How does a binder grip a surface where greasy side chains lie among charged ones? This site on the bacterial ribonuclease P protein component mixes tryptophan and valine with lysine, arginine and acidic residues, and covering a charge costs energy unless something replaces its water. All structures and binding effects described here come from computation, and none has been measured.

Target sequence: MHATKDDIKATSRLTQQAAFDSLRKTKIRWVSKGFALQAMQATTPSEQLGFCIIASKKTAKSAVLRNRMRRRLRAVALEILPHHAKSGMDYMVVARKDAPTLGIEELRRDMVWCLKRLDLLKDVS

Starting nanobody: QVQLQESGGGLVQPGGSLRLSCAASGFTFSKTFMYWVRQAPEKGLEWVSVILHDGIIKFYADSVKGRFTVSRDNAKNTLYLQMNSLKPEDAAQYYCAKEDWSSYEPDSGVRGQGTQVTVSS

Backbone model:
């Protein structure tokens, strides 16, 4: 799986390529039908959530399709991660082939599920 | 032993309403995500709704959003589905399901025997 530097700039507040590369290799990872959610301890303090969206040519050869995957997953991540994901982490959302055809609500459901499975869901208290 | 028992199905006219219930036991209901799924004849299971353990965060399939409302009563270990503005395409066997630790798919976990919803044409 590959992400371009443009993807990093467009979808993430990550400031360094090294943080992005660490997210690609993390063992903190859970897979759903439309995407995989990956996380790594953030190394630089930030008041804003750090995340990026990856849609590689291995997942889809069409650039139009990859752009649709990124747009849909970005919308879901912007809604879910800042409000429901534990702080102190950087996140990566890696598109899978079903990302453009699943309903938006299904993607939301699955992202909170991945957070729960990784023990990264904020407690509601 | 995990047990889930759905009830409240029946026959309604298009545009009608039903309220389904799911009684749960054998696990810590208040810490568990709960799902509604459905299956029409000769079709696979379709996810309908999820409600997180606290009862606050909820998501719905696009086909039912705005018409169905999921809720839970953690003191009574009971899951509910309020179904309004029912359509013929909503006719199905409805199941409640608890989250499965090992799988992301709603239909891979423990579910009850289901309750039938029939919408007359």
């Amino acid at each position: 799986m590959h992400a371009t530097k443009d993807d990093i700039k467009a979808t993430s507040r990550l400031t360094q390529q090294a943080a992005f590369d660490s997210l690609r290799k993390t063992k903190i990872r859970w897979v759903s039908k439309g995407f995989a959610l990956q996380a790594m301890q953030a190394t630089t303090p930030s008041e804003q959530l750090g995340f990026c969206i990856i849609a590689s040519k291995k997942t889809a050869k069409s650039a139009v399709l990859r752009n649709r995957m990124r747009r849909r997953l970005r919308a879901v991540a912007l809604e879910i991660l800042p409000h429901h994901a534990k702080s102190g982490m950087d996140y990566m959302v890696v598109a899978r082939k079903d990302a453009p055809t699943l309903g938006i609500e299904e993607l939301r459901r699955d992202m909170v599920w991945c957070l729960k499975r990784l023990d990264l869901l904020k407690d509601v208290s | 032993q995990v047990q889930l028992q759905e009830s409240g199905g029946g026959l309604v006219q298009p545009g009608g309403s039903l309220r389904l219930s799911c009684a749960a036991s054998g696990f810590t209901f208040s810490k568990t995500f709960m799902y509604w799924v459905r299956q029409a004849p000769e079709k696979g299971l379709e996810w309908v709704s999820v409600i997180l353990h606290d009862g606050i965060i909820k998501f719905y399939a696009d086909s039912v959003k705005g018409r169905f409302t999921v809720s839970r009563d953690n003191a009574k270990n009971t899951l509910y589905l309020q179904m309004n503005s029912l359509k013929p395409e909503d006719a199905a066997q409805y199941y409640c399901a608890k989250e499965d630790w090992s799988s992301y798919e709603p239909d891979s976990g423990v579910r009850g025997q289901g309750t039938q919803v029939t919408v007359s044409s």

Numbering is sequential along each chain, with no antibody scheme. Each design is compared with the template, the best nanobody up to that point.

Q: Binder Phe33, in CDR1, rests against target Val112, Trp113, Lys116 and Leu121. What does F33E do?

A: Computed binding goes down. The design has no reliable pose, probably because a carboxylate is a poor substitute for a ring on this largely nonpolar patch.

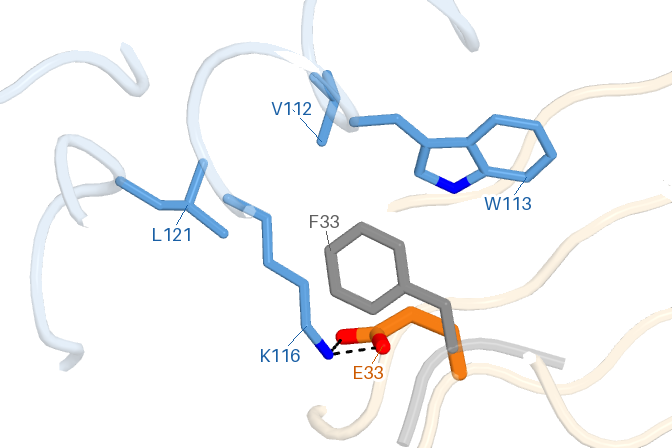
F33E beside target Val112, Trp113, Lys116 and Leu121, with the old side chain gray, the new one orange and target residues blue. The close-ups each come from a single predicted structure, whose polar contacts are dashed; the description keeps to bonds found in a majority of the models.

Q: In the binder's CDR3, Glu99 touches target Trp113 and forms a salt bridge with Lys116, while Tyr104 lies along target Val31, Ser32 and Lys33. What follows from E99P with Y104N?

A: A predicted loss. The binder's placement becomes uncertain. Removing the salt bridge may contribute, but the two substitutions cannot be separated.

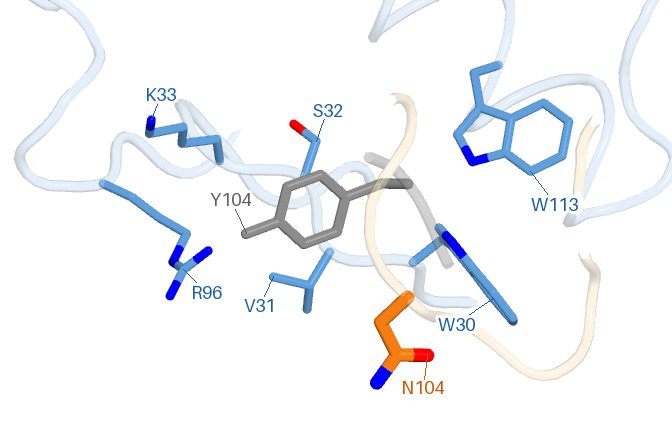
Y104N laid onto the earlier pose, near target Val31, Ser32 and Lys33.

Q: Binder Asp54, in CDR2, only grazes target Val124. How does D54I fare?

A: It scores below the template, and no dependable pose emerges. So faint an original contact does not explain the loss.

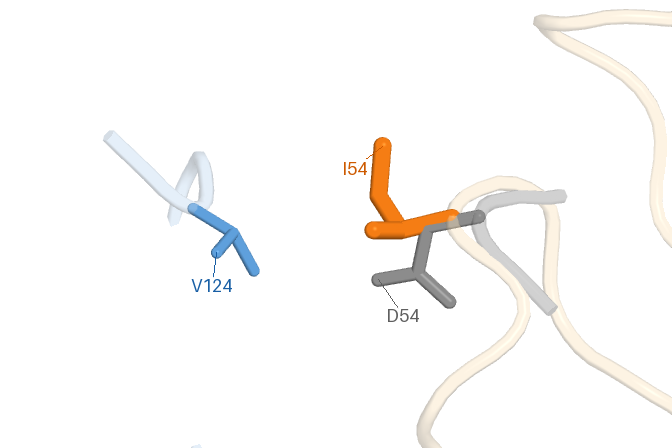
D54I beside target Val124.

Q: Binder Tyr104 lies against target Val31, Ser32 and Lys33. What happens with Y104P alone?

A: Computed binding goes up sharply, and this design becomes the template. Pro104 sits against Asp110 and Trp113 on a target helix. Shedding the bulky aromatic ring may let CDR3 settle better, even though binder Glu105 now approaches the like charge of target Asp110.

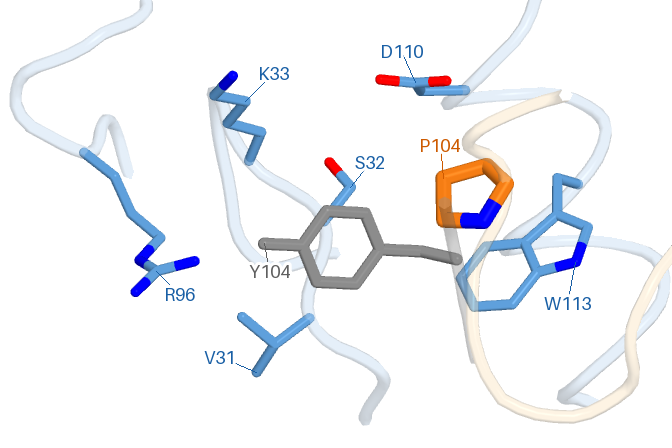
Y104P with target Val31, Ser32, Lys33, Asp110 and Trp113.

Q: Binder Val50, in CDR2, touches target Arg109. What is the effect of V50Y?

A: A large predicted loss, with no trustworthy pose. Binder Tyr35, Trp47 and Pro106 also gather around that arginine, so there is probably no room for another ring.

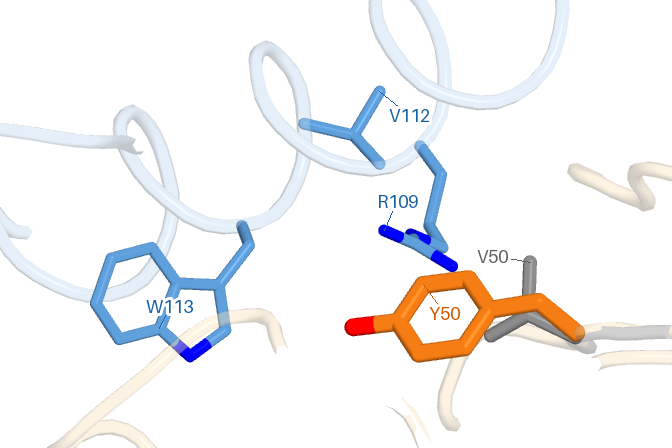
V50Y laid onto the earlier pose, near target Arg109, Val112 and Trp113.

Q: Binder Pro104 meets target Asp110 and Trp113. How does P104W compare?

A: It scores far below the template and cannot be placed with confidence. The broad, rigid indole may be hard to fit here.

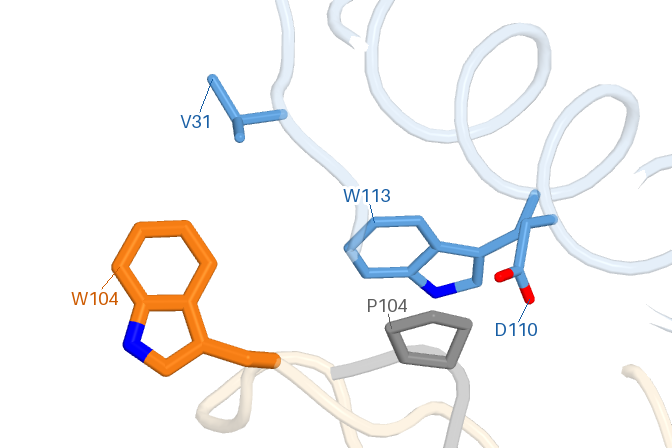
P104W laid onto the earlier pose, near target Val31, Asp110 and Trp113.

Q: Binder Thr32 brushes target Lys116, and binder Trp101 leans on target Trp30 and Arg117. What do T32Y and W101D do together?

A: They bring a predicted gain, and both enter the template. Tyr32 still only brushes Lys116, whereas Asp101 makes a salt bridge and a backbone hydrogen bond with Arg117. Binder Glu105 also pairs with target Lys33. Charge matching plausibly helps, though this design isolates neither substitution.

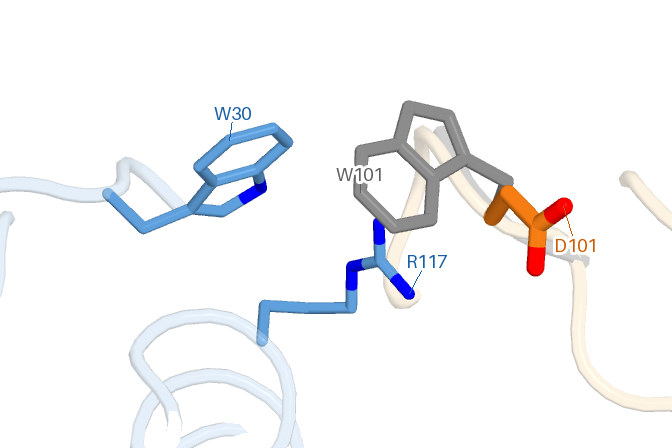
W101D beside target Trp30 and Arg117.

Q: Binder Pro104 now contacts target Ser32, Asp110 and Trp113. What comes of P104F?

A: Computed binding goes down steeply. Phe104 reaches Ser32 and Trp113, but binder Asp100 loses its backbone hydrogen bond to Trp113, and binder Glu105 parts from target Lys33. The ring seems to fit at the expense of the surrounding loop.

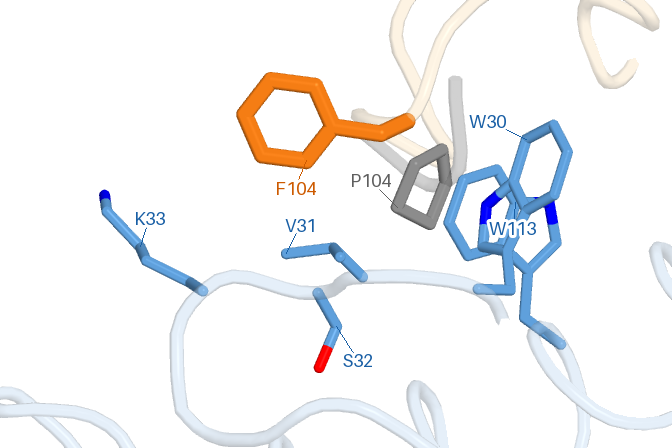
P104F, with the old binder laid onto the new pose, near target Ser32, Lys33 and Trp113.

Q: Binder Tyr35, in CDR1, lies against target Arg109. What if Y35F removes its hydroxyl?

A: The design scores about level, so the template keeps tyrosine. Phe35 holds the same contact, suggesting that the ring suffices. Elsewhere, binder Asp107 gains a salt bridge to Arg109 while two CDR3 backbone hydrogen bonds disappear.

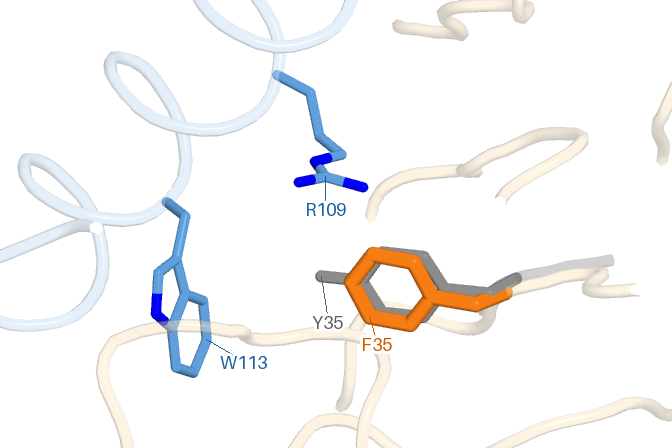
Y35F beside target Arg109 and Trp113.

Q: Binder Glu99 pairs with target Lys116 and touches Trp113, and binder Glu105 pairs with target Lys33 near Asp110. What results from E99R with E105M?

A: A large predicted loss, and the pose is unresolved. Two salt-bridging acids are gone, and the arginine would face positive target residues. Either substitution could be responsible.

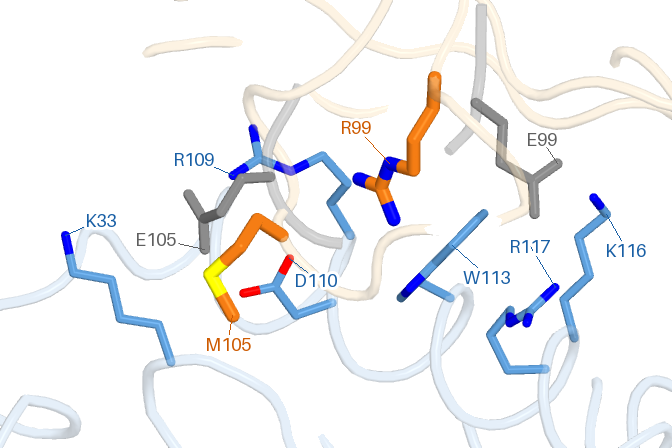
E99R and E105M with target Lys33, Asp110, Trp113, Lys116 and Arg117.

Q: Binder Phe33 covers target Val112, Trp113, Lys116 and Leu121, while binder Phe59 covers target Ile80, Arg108, Arg109 and Val112. How do F33W and F59Y fare together?

A: They score far below the template. Trp33 loses Leu121, Tyr59 loses Ile80, and binder Lys31, Tyr35 and Leu52 each give up a contact. Extra bulk or polarity probably disturbs a close fit, though the share of each substitution is unknown.

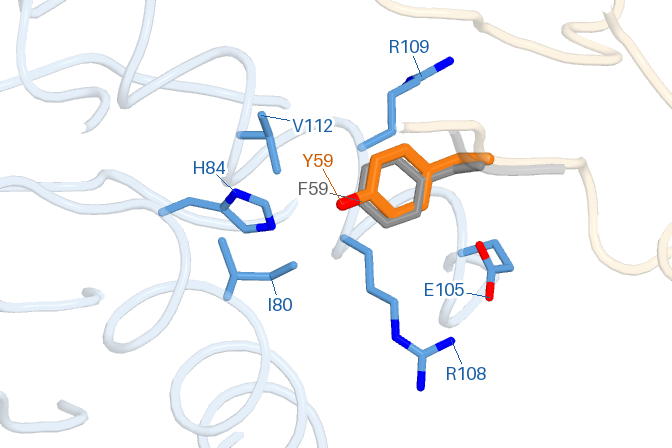
F59Y among target Ile80, Arg108, Arg109 and Val112.

Q: Binder Pro104 touches target Ser32, Asp110 and Trp113. What does P104M change?

A: Computed binding holds roughly steady, and proline stays. Met104 contacts target Arg109 and Trp113 and makes a backbone hydrogen bond to Arg109, while other contacts come and go. A flexible chain can apparently adapt where aromatic rings cannot.

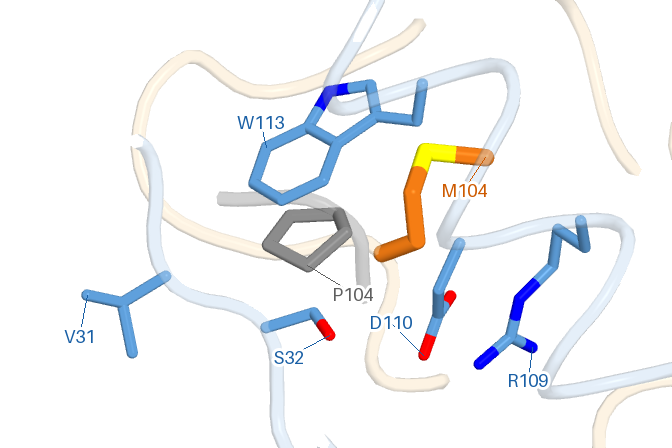
P104M with target Ser32, Arg109, Asp110 and Trp113.

Q: Binder His53, in CDR2, makes glancing contact with target Leu121. What about H53P?

A: There is no clear predicted change, and the template stands. Pro53 has no lasting target contact. Although a few other contacts shift, this side chain appears to contribute little.

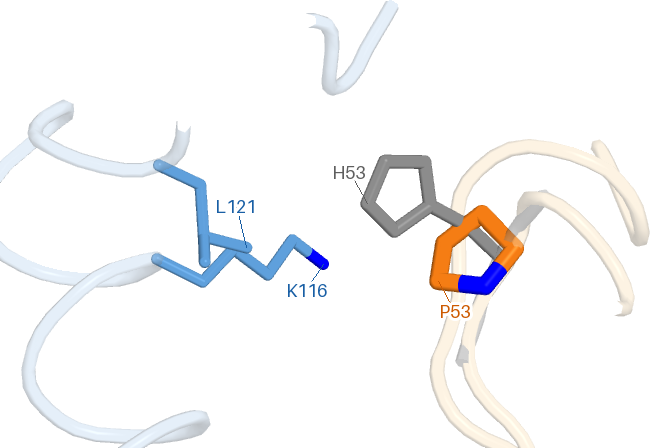
H53P near target Lys116 and Leu121.

Q: Binder Tyr32, in CDR1, just reaches target Lys116. Where does Y32H rank?

A: It scores below the template. His32 touches Lys116 just as lightly, but binder Glu99 and Asp100 lose contacts with target Trp113. The tyrosine may act indirectly by supporting CDR3.

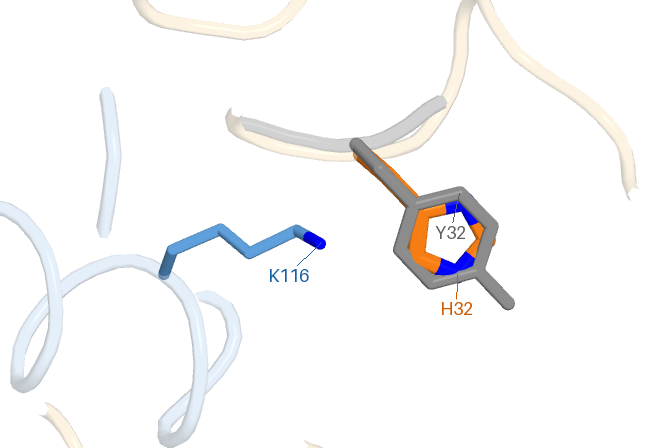
Y32H beside target Lys116.

Q: Binder Asp54 now rests on target Val124. What is the effect of D54H?

A: Computed binding goes up, and His54 joins the template. It keeps the Val124 contact, while binder Glu99 gains a salt bridge to target Arg117 and binder Phe59 leaves target Arg109. Charge removal alone is a doubtful explanation, since isoleucine gives a loss on an earlier template. Histidine may offer a better balance of packing and polarity.

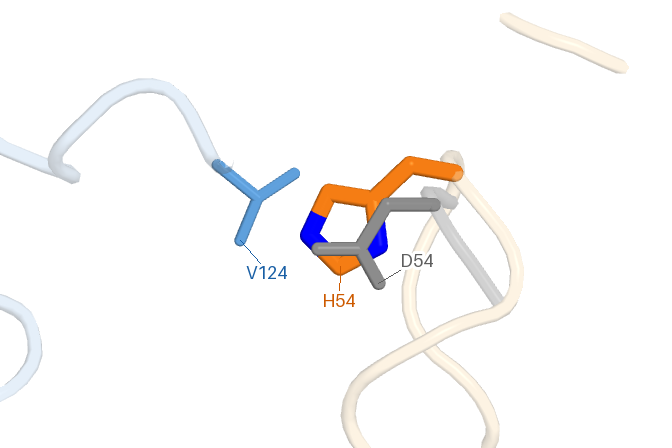
D54H beside target Val124.

Q: Binder Pro104 still sits against target Ser32, Asp110 and Trp113. How does P104L do?

A: It scores about even with the template and is not carried forward. Leu104 moves to target Val31 and Ser32 and forms a hydrogen bond with Lys33, backbone to backbone. Binder Pro106 takes over the Asp110 and Trp113 contacts, which may compensate.

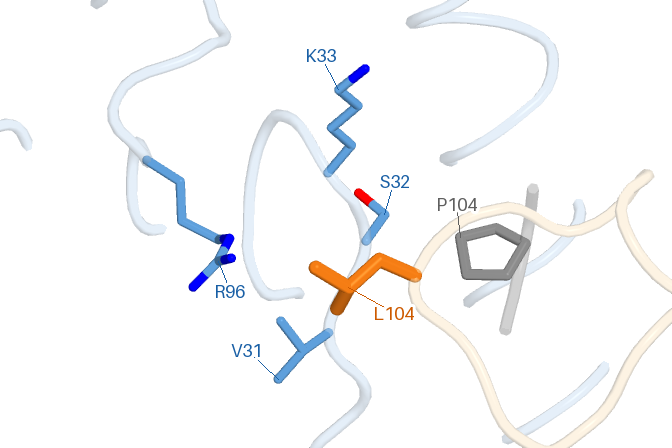
P104L, with the old binder laid onto the new pose, near target Val31, Ser32 and Lys33.

Q: Binder Glu105 lies against target Lys33 in a salt bridge, close to the like charge of target Asp110. What does E105D bring?

A: Neither a predicted gain nor a loss, so glutamate remains. Asp105 keeps the salt bridge but drops both the packing and the close approach to Asp110, effects that may cancel.

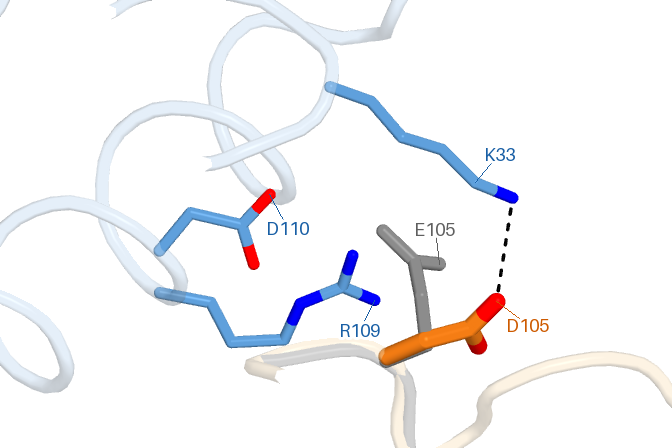
E105D with target Lys33, Arg109 and Asp110.

The best design of the series carries T32Y, D54H, W101D and Y104P, and its predicted binding is far above that of the start.

Final nanobody: QVQLQESGGGLVQPGGSLRLSCAASGFTFSKYFMYWVRQAPEKGLEWVSVILHHGIIKFYADSVKGRFTVSRDNAKNTLYLQMNSLKPEDAAQYYCAKEDDSSPEPDSGVRGQGTQVTVSS

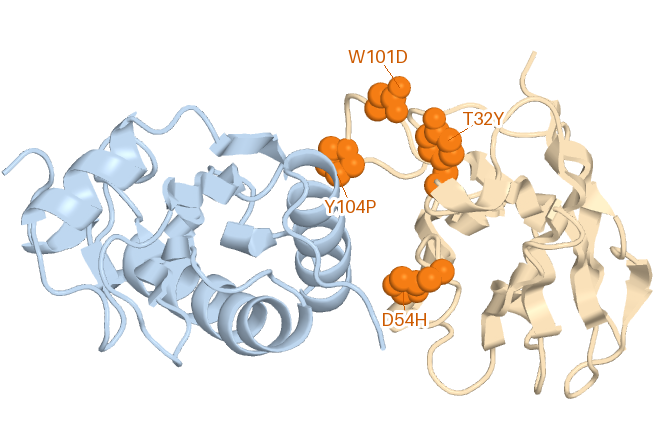
The whole final complex, with the target pale blue, the binder pale orange and the side chains that differ from the start as orange spheres.

The predictions favor a binder that covers the target helix from Arg109 to Arg117 with a closely fitted nonpolar center. Phenylalanines at binder positions 33 and 59 flank target Val112, while a small Val50, Trp47 and a ring at position 35 surround target Arg109. In CDR3, they favor acids at positions 99, 101 and 105 facing target Lys116, Arg117 and Lys33, although the evidence comes mostly from paired substitutions.

Binder position 104 is predicted to do best with a nonaromatic, nonpolar residue such as proline, methionine or leucine, and the binder's rim with Tyr32 and His54. The predictions argue against an acid at 33, a bulky ring at 50, isoleucine at 54, aromatics at 104, enlarging both central phenylalanines together, and stripping CDR3 of its acids.